Interviewer: The target is Bacteriophage HK97-gp10, a tail component from Streptacidiphilus: MAFAYTFDLTRTEIEELLASASNFSGLFGGLKKKILASASARIAERNEGKVTVELSETGIRLTDDRGVRDMVWAKVHYVVERPGLWTTQDVEHGAAILPASAVPEEDRAALAEQLRAWVGGKYTVRDGGVGR

The starting design is a 92-residue minibinder: GEKKEEIKEEAIELIRYLWYFIVDEDDAGKKEFKSYVKEAVAALKVLRALSKTEEQRERYKKLIKLIKGLKTKKYTREQRKEVMDDILKKLN

Folding the sequences together gives this model.
């Protein structure tokens, strides 16, 4: 099974999405907020503009004007389902995102289930996930 | 029980956020880099203090040592990526 989606977000929209996806309450909330405030511009810069995202049993491929990021599930650290987006990262490419708004609502449960199957124990849901 | 697992997951989450800085920052933000390494150490010390077994306390002690090394050793960007990859693998 393969999934393909497209998004086109500005840096500001990605920064807002990352902030809204984060829970700043609790023990480490203040620290997370500081870190995100410092990191969000770089994450947004890497993921802004028109991006096509293809997901399959082997990994996630992101294609944009900067080129192709071909991230293999075996090499990613995590796939994290957050409010409003999925995030992942690996050593080579840094952070990548898939906004939930790019995924038709009827696809979201099937996508989440399939990602969990492909990624296994490295799949984590934070703060209720994308709201299936 | 569940509270301790939630605190552990929060600490791992913090380290997921820190990764964006530690591996991608060049010379810009060197003070922020060291500050965030200190915060990651503080988070792991909380996890160590909450651990019920000596095995888990030793695991966090080793992770604390690895993370401290990121600010005390002269690593290239690629070397930092390798160290941080190792740290993330050891958190699980």
């Amino acid at each position: 099974m393969a999934f393909a989606y497209t998004f086109d977000l500005t840096r500001t929209e990605i920064e807002e999405l990352l902030a809204s996806a984060s829970n700043f309450s609790g023990l480490f909330g203040g620290l997370k907020k500081k870190i995100l405030a410092s990191a969000s511009a770089r994450i947004a810069e890497r993921n802004e503009g028109k991006v096509t995202v293809e997901l399959s049993e082997t990994g996630i491929r992101l294609t944009d004007d900067r080129g192709v990021r071909d991230m293999v599930w075996a090499k990613v650290h995590y796939v994290v389902e957050r409010p409003g987006l999925w995030t992942t990262q690996d050593v080579e490419h840094g952070a990548a995102i898939l906004p939930a708004s790019a995924v038709p609502e009827e696809d979201r449960a099937a996508l989440a289930e399939q990602l969990r199957a492909w990624v296994g124990g490295k799949y984590t849901v934070r703060d209720g996930g994308v709201g299936r | 029980g569940e509270k301790k697992e939630e605190i552990k997951e929060e600490a791992i989450e913090l380290i997921r956020y820190l990764w964006y800085f530690i591996v991608d920052e060049d010379d810009a933000g060197k003070k922020e880099f060291k500050s965030y390494v200190k915060e990651a150490v503080a988070a792991l010390k909380v996890l160590r203090a909450l651990s019920k077994t000596e095995e888990q306390r030793e695991r966090y002690k080793k992770l604390i040592k690895l993370i401290k090394g990121l600010k005390t050793k002269k690593y290239t960007r690629e070397q930092r990526k390798e160290v941080m990859d190792d740290i993330l693998k050891k958190l699980n």

How does it sit?

Designer: Binder helix 1 lies across the target's hydrophobic F28, L31 and I35 and reaches the strands around Y78 and Q89. Helix 2 runs alongside, and helix 4 meets target H77 and V91. All structures and binding effects here are computed, and no binder has been made or tested.

Interviewer: The first step is A11L, in helix 1, where alanine only grazes target F28.

Designer: Predicted binding is improved, so this becomes the working design. Leucine packs against F28, probably filling space that alanine leaves empty.

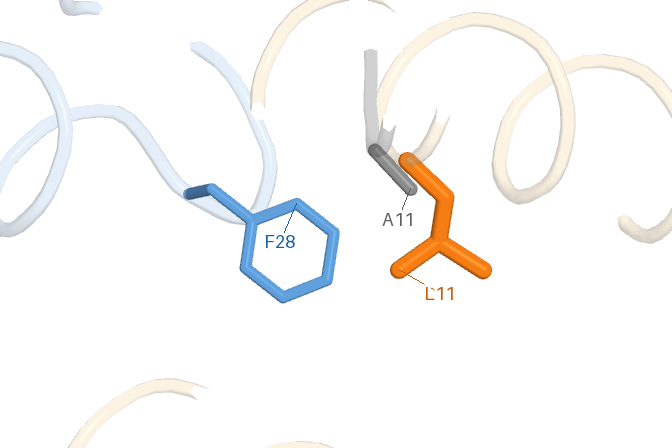
A11L beside F28, with the old side chain gray, the new one orange and target residues blue. Dashes in these pictures mark polar contacts in a single prediction; the discussion ignores those that don't recur across predictions.

Interviewer: Next come E13Y, Y17F, V23Y and Y36F. On the target, E13 pairs with R82, Y17 hydrogen-bonds to S22, V23 touches H93 and G94, and Y36 covers L31, K34 and I35.

Designer: That is a poorer predicted binder. The pose shifts, the R82 and S22 bonds go, and F36 hardly reaches L31. Lost polar anchors may matter, but no mutation is isolated.

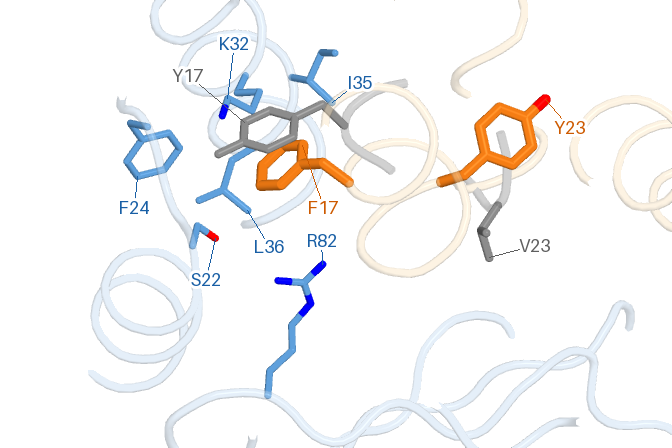
Y17F and V23Y with target S22, I35 and R82, the old binder overlaid on the new pose.

Interviewer: And E39L? This helix 2 glutamate touches target L31 and forms a salt bridge with K34.

Designer: Predicted binding is reduced. Leucine packs on L31 and I35, but the pose moves. The extra nonpolar contact apparently cannot replace the charge pair.

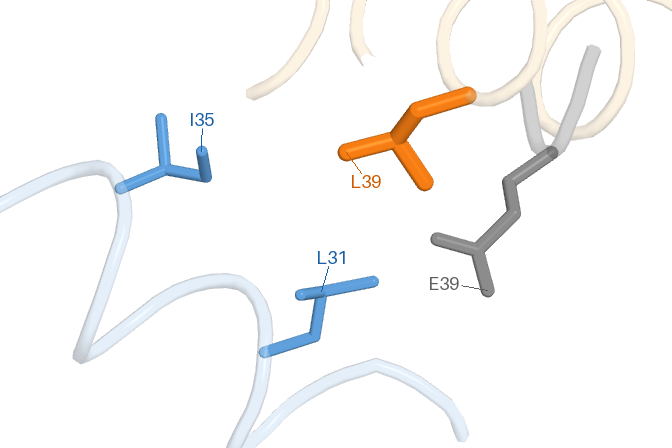
E39L with target L31 and I35, the old binder overlaid on the new pose.

Interviewer: What about W19F? The tryptophan rests on target H77 and Y78, its backbone bonded to Q89.

Designer: It lowers predicted binding. Phenylalanine settles against Q89, V91 and G94 instead, and losing the backbone hydrogen bond may be the cost.

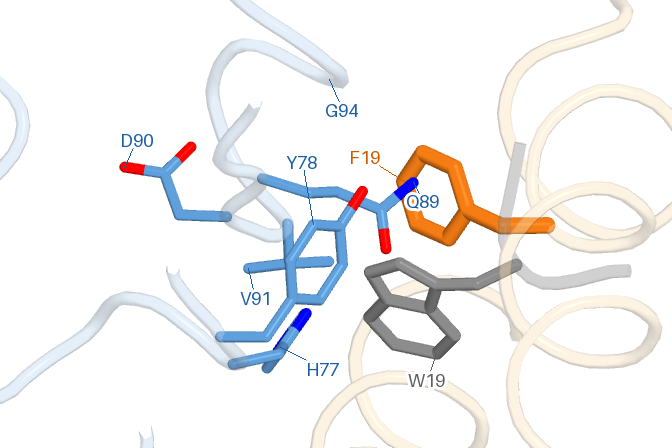
W19F among target H77, Y78, Q89 and V91.

Interviewer: Suppose W19A comes with Y36A, removing that tryptophan and the helix 2 ring over target L31, K34 and I35.

Designer: Predicted binding is sharply reduced, and the pose shifts. A19 only brushes Q89, and A36 has no stable contact. Either loss could be responsible.

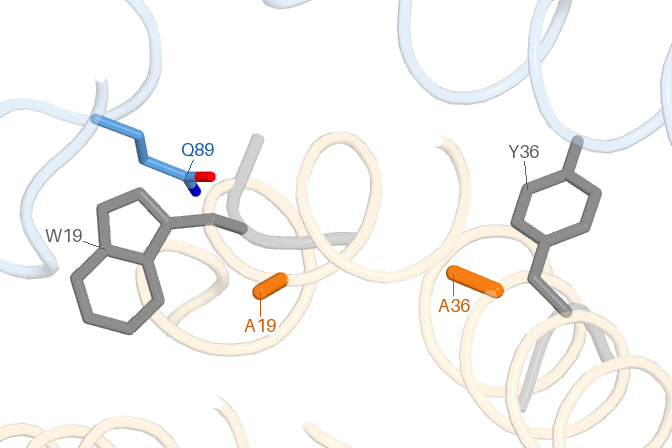
Y36A and W19A with target Q89, the old binder overlaid on the new pose.

Interviewer: Then Y17W. Besides bonding to S22, the tyrosine packs on target K32, I35 and L36.

Designer: The result is a poorer predicted binder. Tryptophan lies against L36, A39 and I43, and both the S22 bond and binder W19's bond to Q89 disappear. The larger ring may fit awkwardly.

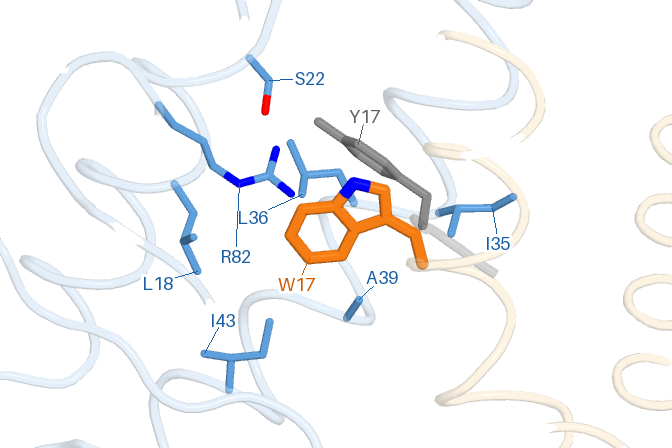
Y17W near target S22, L36, A39 and I43.

Interviewer: How about L14P with E78W? L14 sits on target F28 and L31, while E78, in helix 4, skims V91.

Designer: Predicted binding falls steeply, with no reliable placement of the binder. Proline plausibly disrupts helix 1, though E78W may contribute.

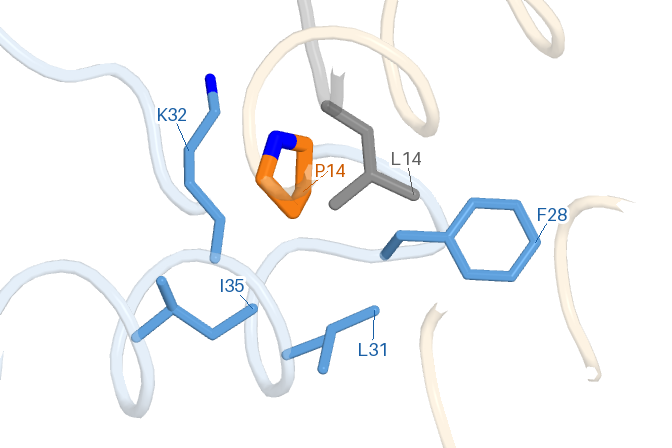
L14P near target F28 and L31.

Interviewer: Now E10S, E13Y, L14K and R77V. E10 pairs with target K32 and R126, E13 with R82, L14 covers F28 and L31, and R77 bonds to V91's backbone.

Designer: This is a much poorer predicted binder, and its pose is uncertain. Removing two acids and putting lysine against a hydrophobic patch could both hurt.

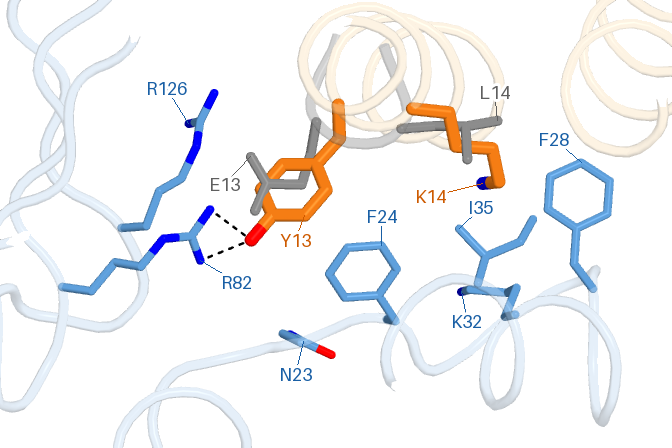
L14K and E13Y near target F28, K32, R82 and R126.

Interviewer: Take Y17Q, A43F, E78L and K81T. Y17 lies on the target's I35 helix, A43 and E78 graze F28 and V91 respectively, and K81 touches H77 and V91.

Designer: Predicted binding is greatly reduced. Q17 keeps only I35. F43 reaches F28 while binder L11 and L14 lose it, so the new ring may crowd them out.

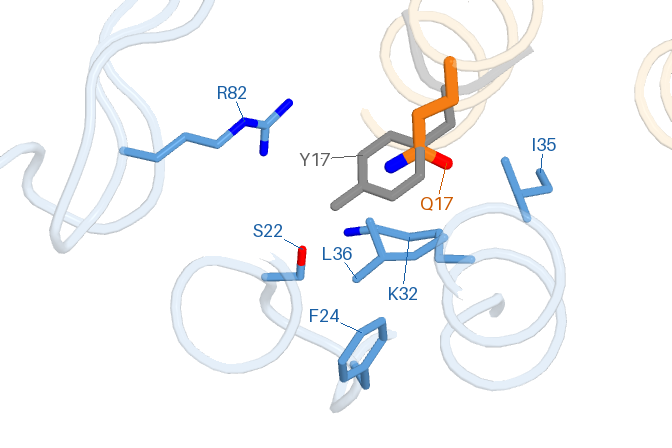
Y17Q near target S22, K32, I35 and L36.

Interviewer: What of W19A, A43G, K81A and D85S? W19 and K81 both touch target H77, A43 grazes F28, and D85 has no steady partner.

Designer: Together they improve predicted binding and are carried forward. A19 keeps the Q89 backbone bond, A81 touches V91, and S85 hydrogen-bonds to H77. The tryptophan looks dispensable here, which points toward Y36A in the earlier pairing.

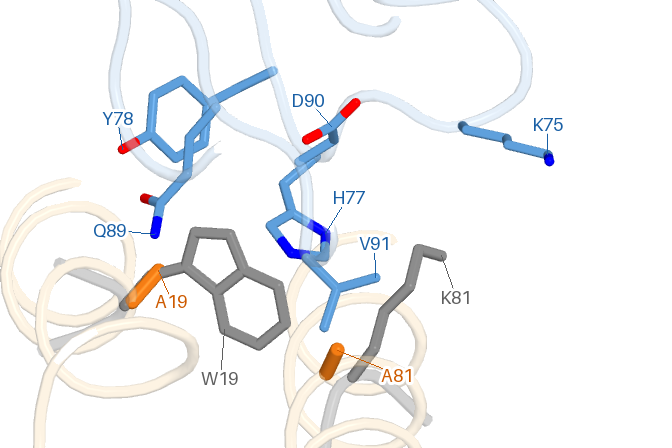
W19A and K81A near target H77, Q89 and V91.

Interviewer: Next are I7L, E10L, D24Y and E25T. I7 touches target L27, E10 pairs with K32 and R126, and loop residues D24 and E25 with R42, D24 also with R46.

Designer: Predicted binding drops heavily, and no dependable pose emerges. Stripping three acids from opposite basic residues is a likely cause.

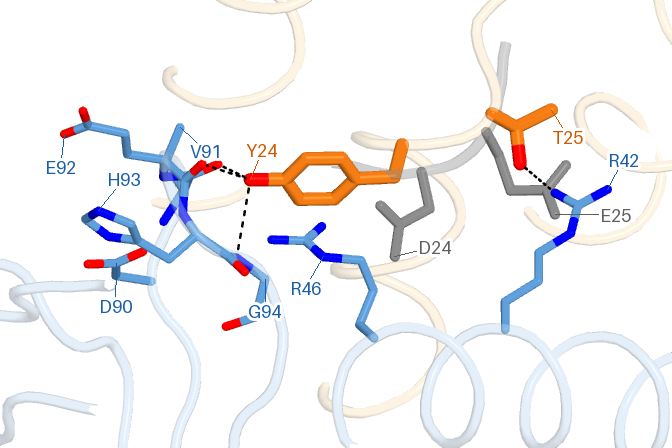
D24Y and E25T near target R42 and R46.

Interviewer: And E10D with R16Y? E10 has those salt bridges and touches target L27 and F28. R16 lies on Y78, V80 and T124, close to the like-charged R126.

Designer: This is a better predicted binder and the new working design. The shorter aspartate keeps K32 and hydrogen-bonds to the backbone of L27 and F28. Y16 packs on Y78 and V80, and binder E9 now pairs with R126. The backbone bonds or the relieved repulsion could explain it.

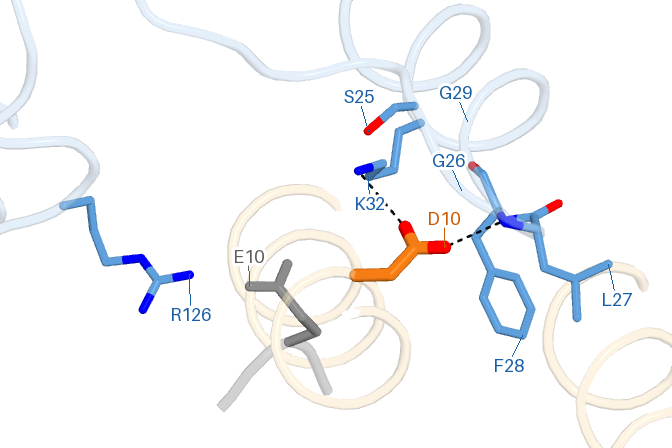
E10D with target L27, F28, K32 and R126.

Interviewer: Consider Y17A with A28Q. Y17 still contacts target S22, K32, I35 and L36, while A28, in helix 2, just reaches R42.

Designer: Predicted binding is improved, and both stay. A17 touches only I35, Q28 still just reaches R42, and binder Y20 gains L36. Alanine may make room for that, but the contacts don't clearly explain the gain.

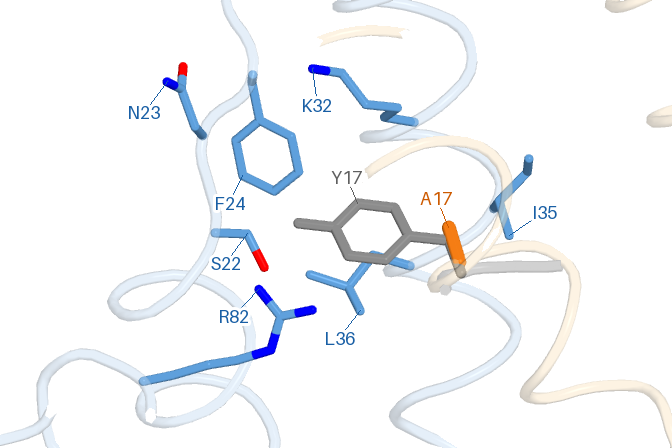
Y17A near target S22, I35 and L36.

Interviewer: What about A17V and F21M? Both positions touch target I35, and F21 also covers S38 and A39.

Designer: They make a far poorer predicted binder. Valine adds K32 and L36, but methionine keeps only I35. The missing ring could be responsible, as could valine's branched shape, which suits helices less well.

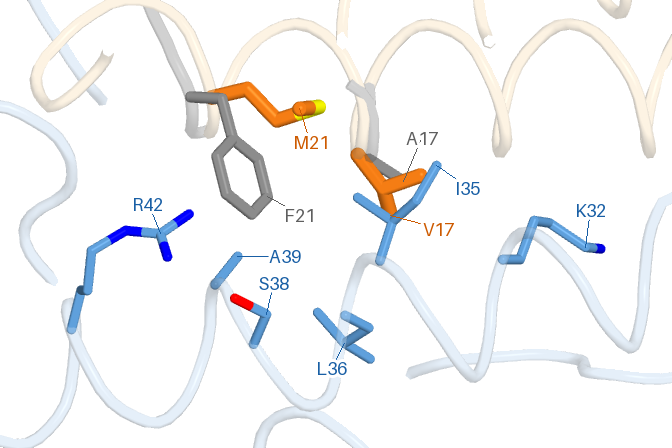
F21M and A17V near target I35, S38 and A39.

Interviewer: Then V23A and A81M, where V23 packs on target V91 and G94, and A81 on H77.

Designer: Predicted binding is essentially unchanged, so neither is kept. M81 adds Y78 and V91 while A23 loosens its contacts, and the effects may cancel.

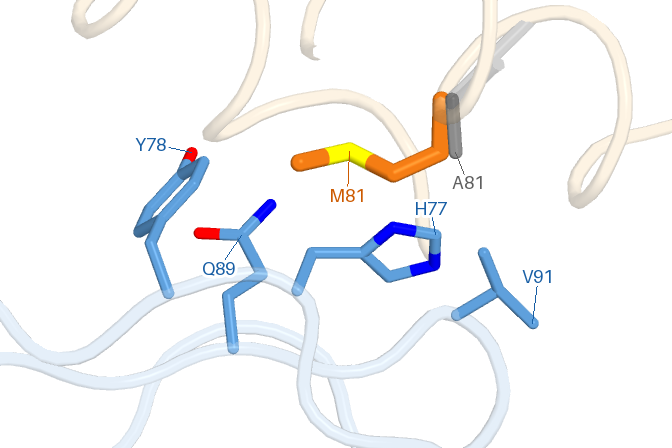
A81M near target H77, Y78 and V91.

Interviewer: And I22M? This helix 1 isoleucine only skims target H77, Q89 and V91.

Designer: It leaves predicted binding about level, and the working design stands. Methionine packs on H77 and V91, apparently for little benefit.

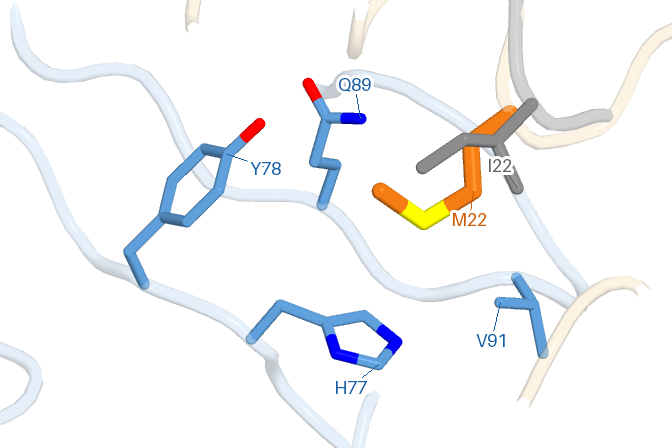
I22M near target H77, Q89 and V91.

Interviewer: Take Y16A, L18V, E39S and L47F. On the target, Y16 covers Y78 and V80, L18 touches I35, E39 pairs with K34, and L47 meets L27 and F28.

Designer: Predicted binding is much reduced, without a trustworthy pose. Several contacts are probably disturbed at once, so none can be singled out.

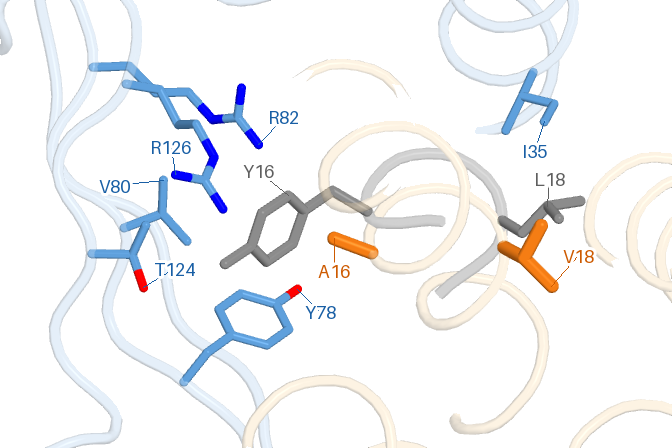
Y16A and L18V near target I35, Y78 and V80.

Interviewer: Which design is best overall?

Designer: The one carrying E10D, A11L, R16Y, Y17A, W19A, A28Q, A43G, K81A and D85S. It is a far better predicted binder than the start, with a confidently modelled interface: GEKKEEIKEDLIELIYALAYFIVDEDDQGKKEFKSYVKEAVAGLKVLRALSKTEEQRERYKKLIKLIKGLKTKKYTREQRAEVMSDILKKLN

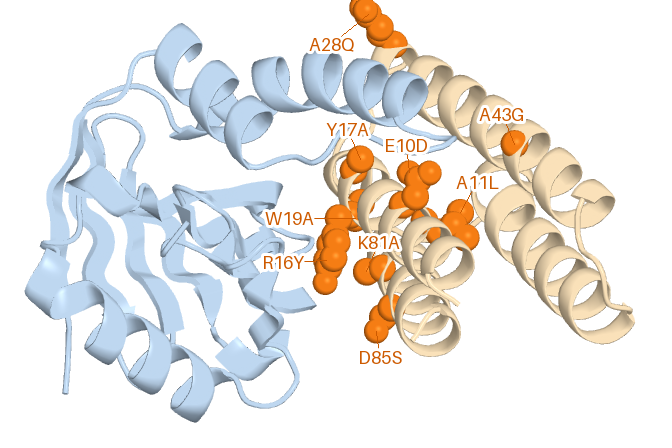
The final complex, target pale blue and binder pale orange, with side chains that differ from the start as orange spheres.

Interviewer: So what does this target want?

Designer: The predictions favor hydrophobic cover for the target's patch from F28 to I43, supplied by binder leucines 11, 14 and 18 and aromatics 20, 21 and 36. Tyrosine at 16 suits target Y78 and V80. Around that, they favor acids at binder 10, 13, 24 and 39, facing target K32, R82, R46 and K34 respectively. Small residues work at 17, 19 and 43, with the backbone of 19 bonded to Q89, although those arrived alongside other mutations.

They disfavor tryptophan at 17, phenylalanine at 19 and leucine at 39. From combined mutations, they also caution against proline or lysine at 14, losing the rings at 21 or 36, and removing the acids. Extra packing near target H77 and V91 appears to offer little.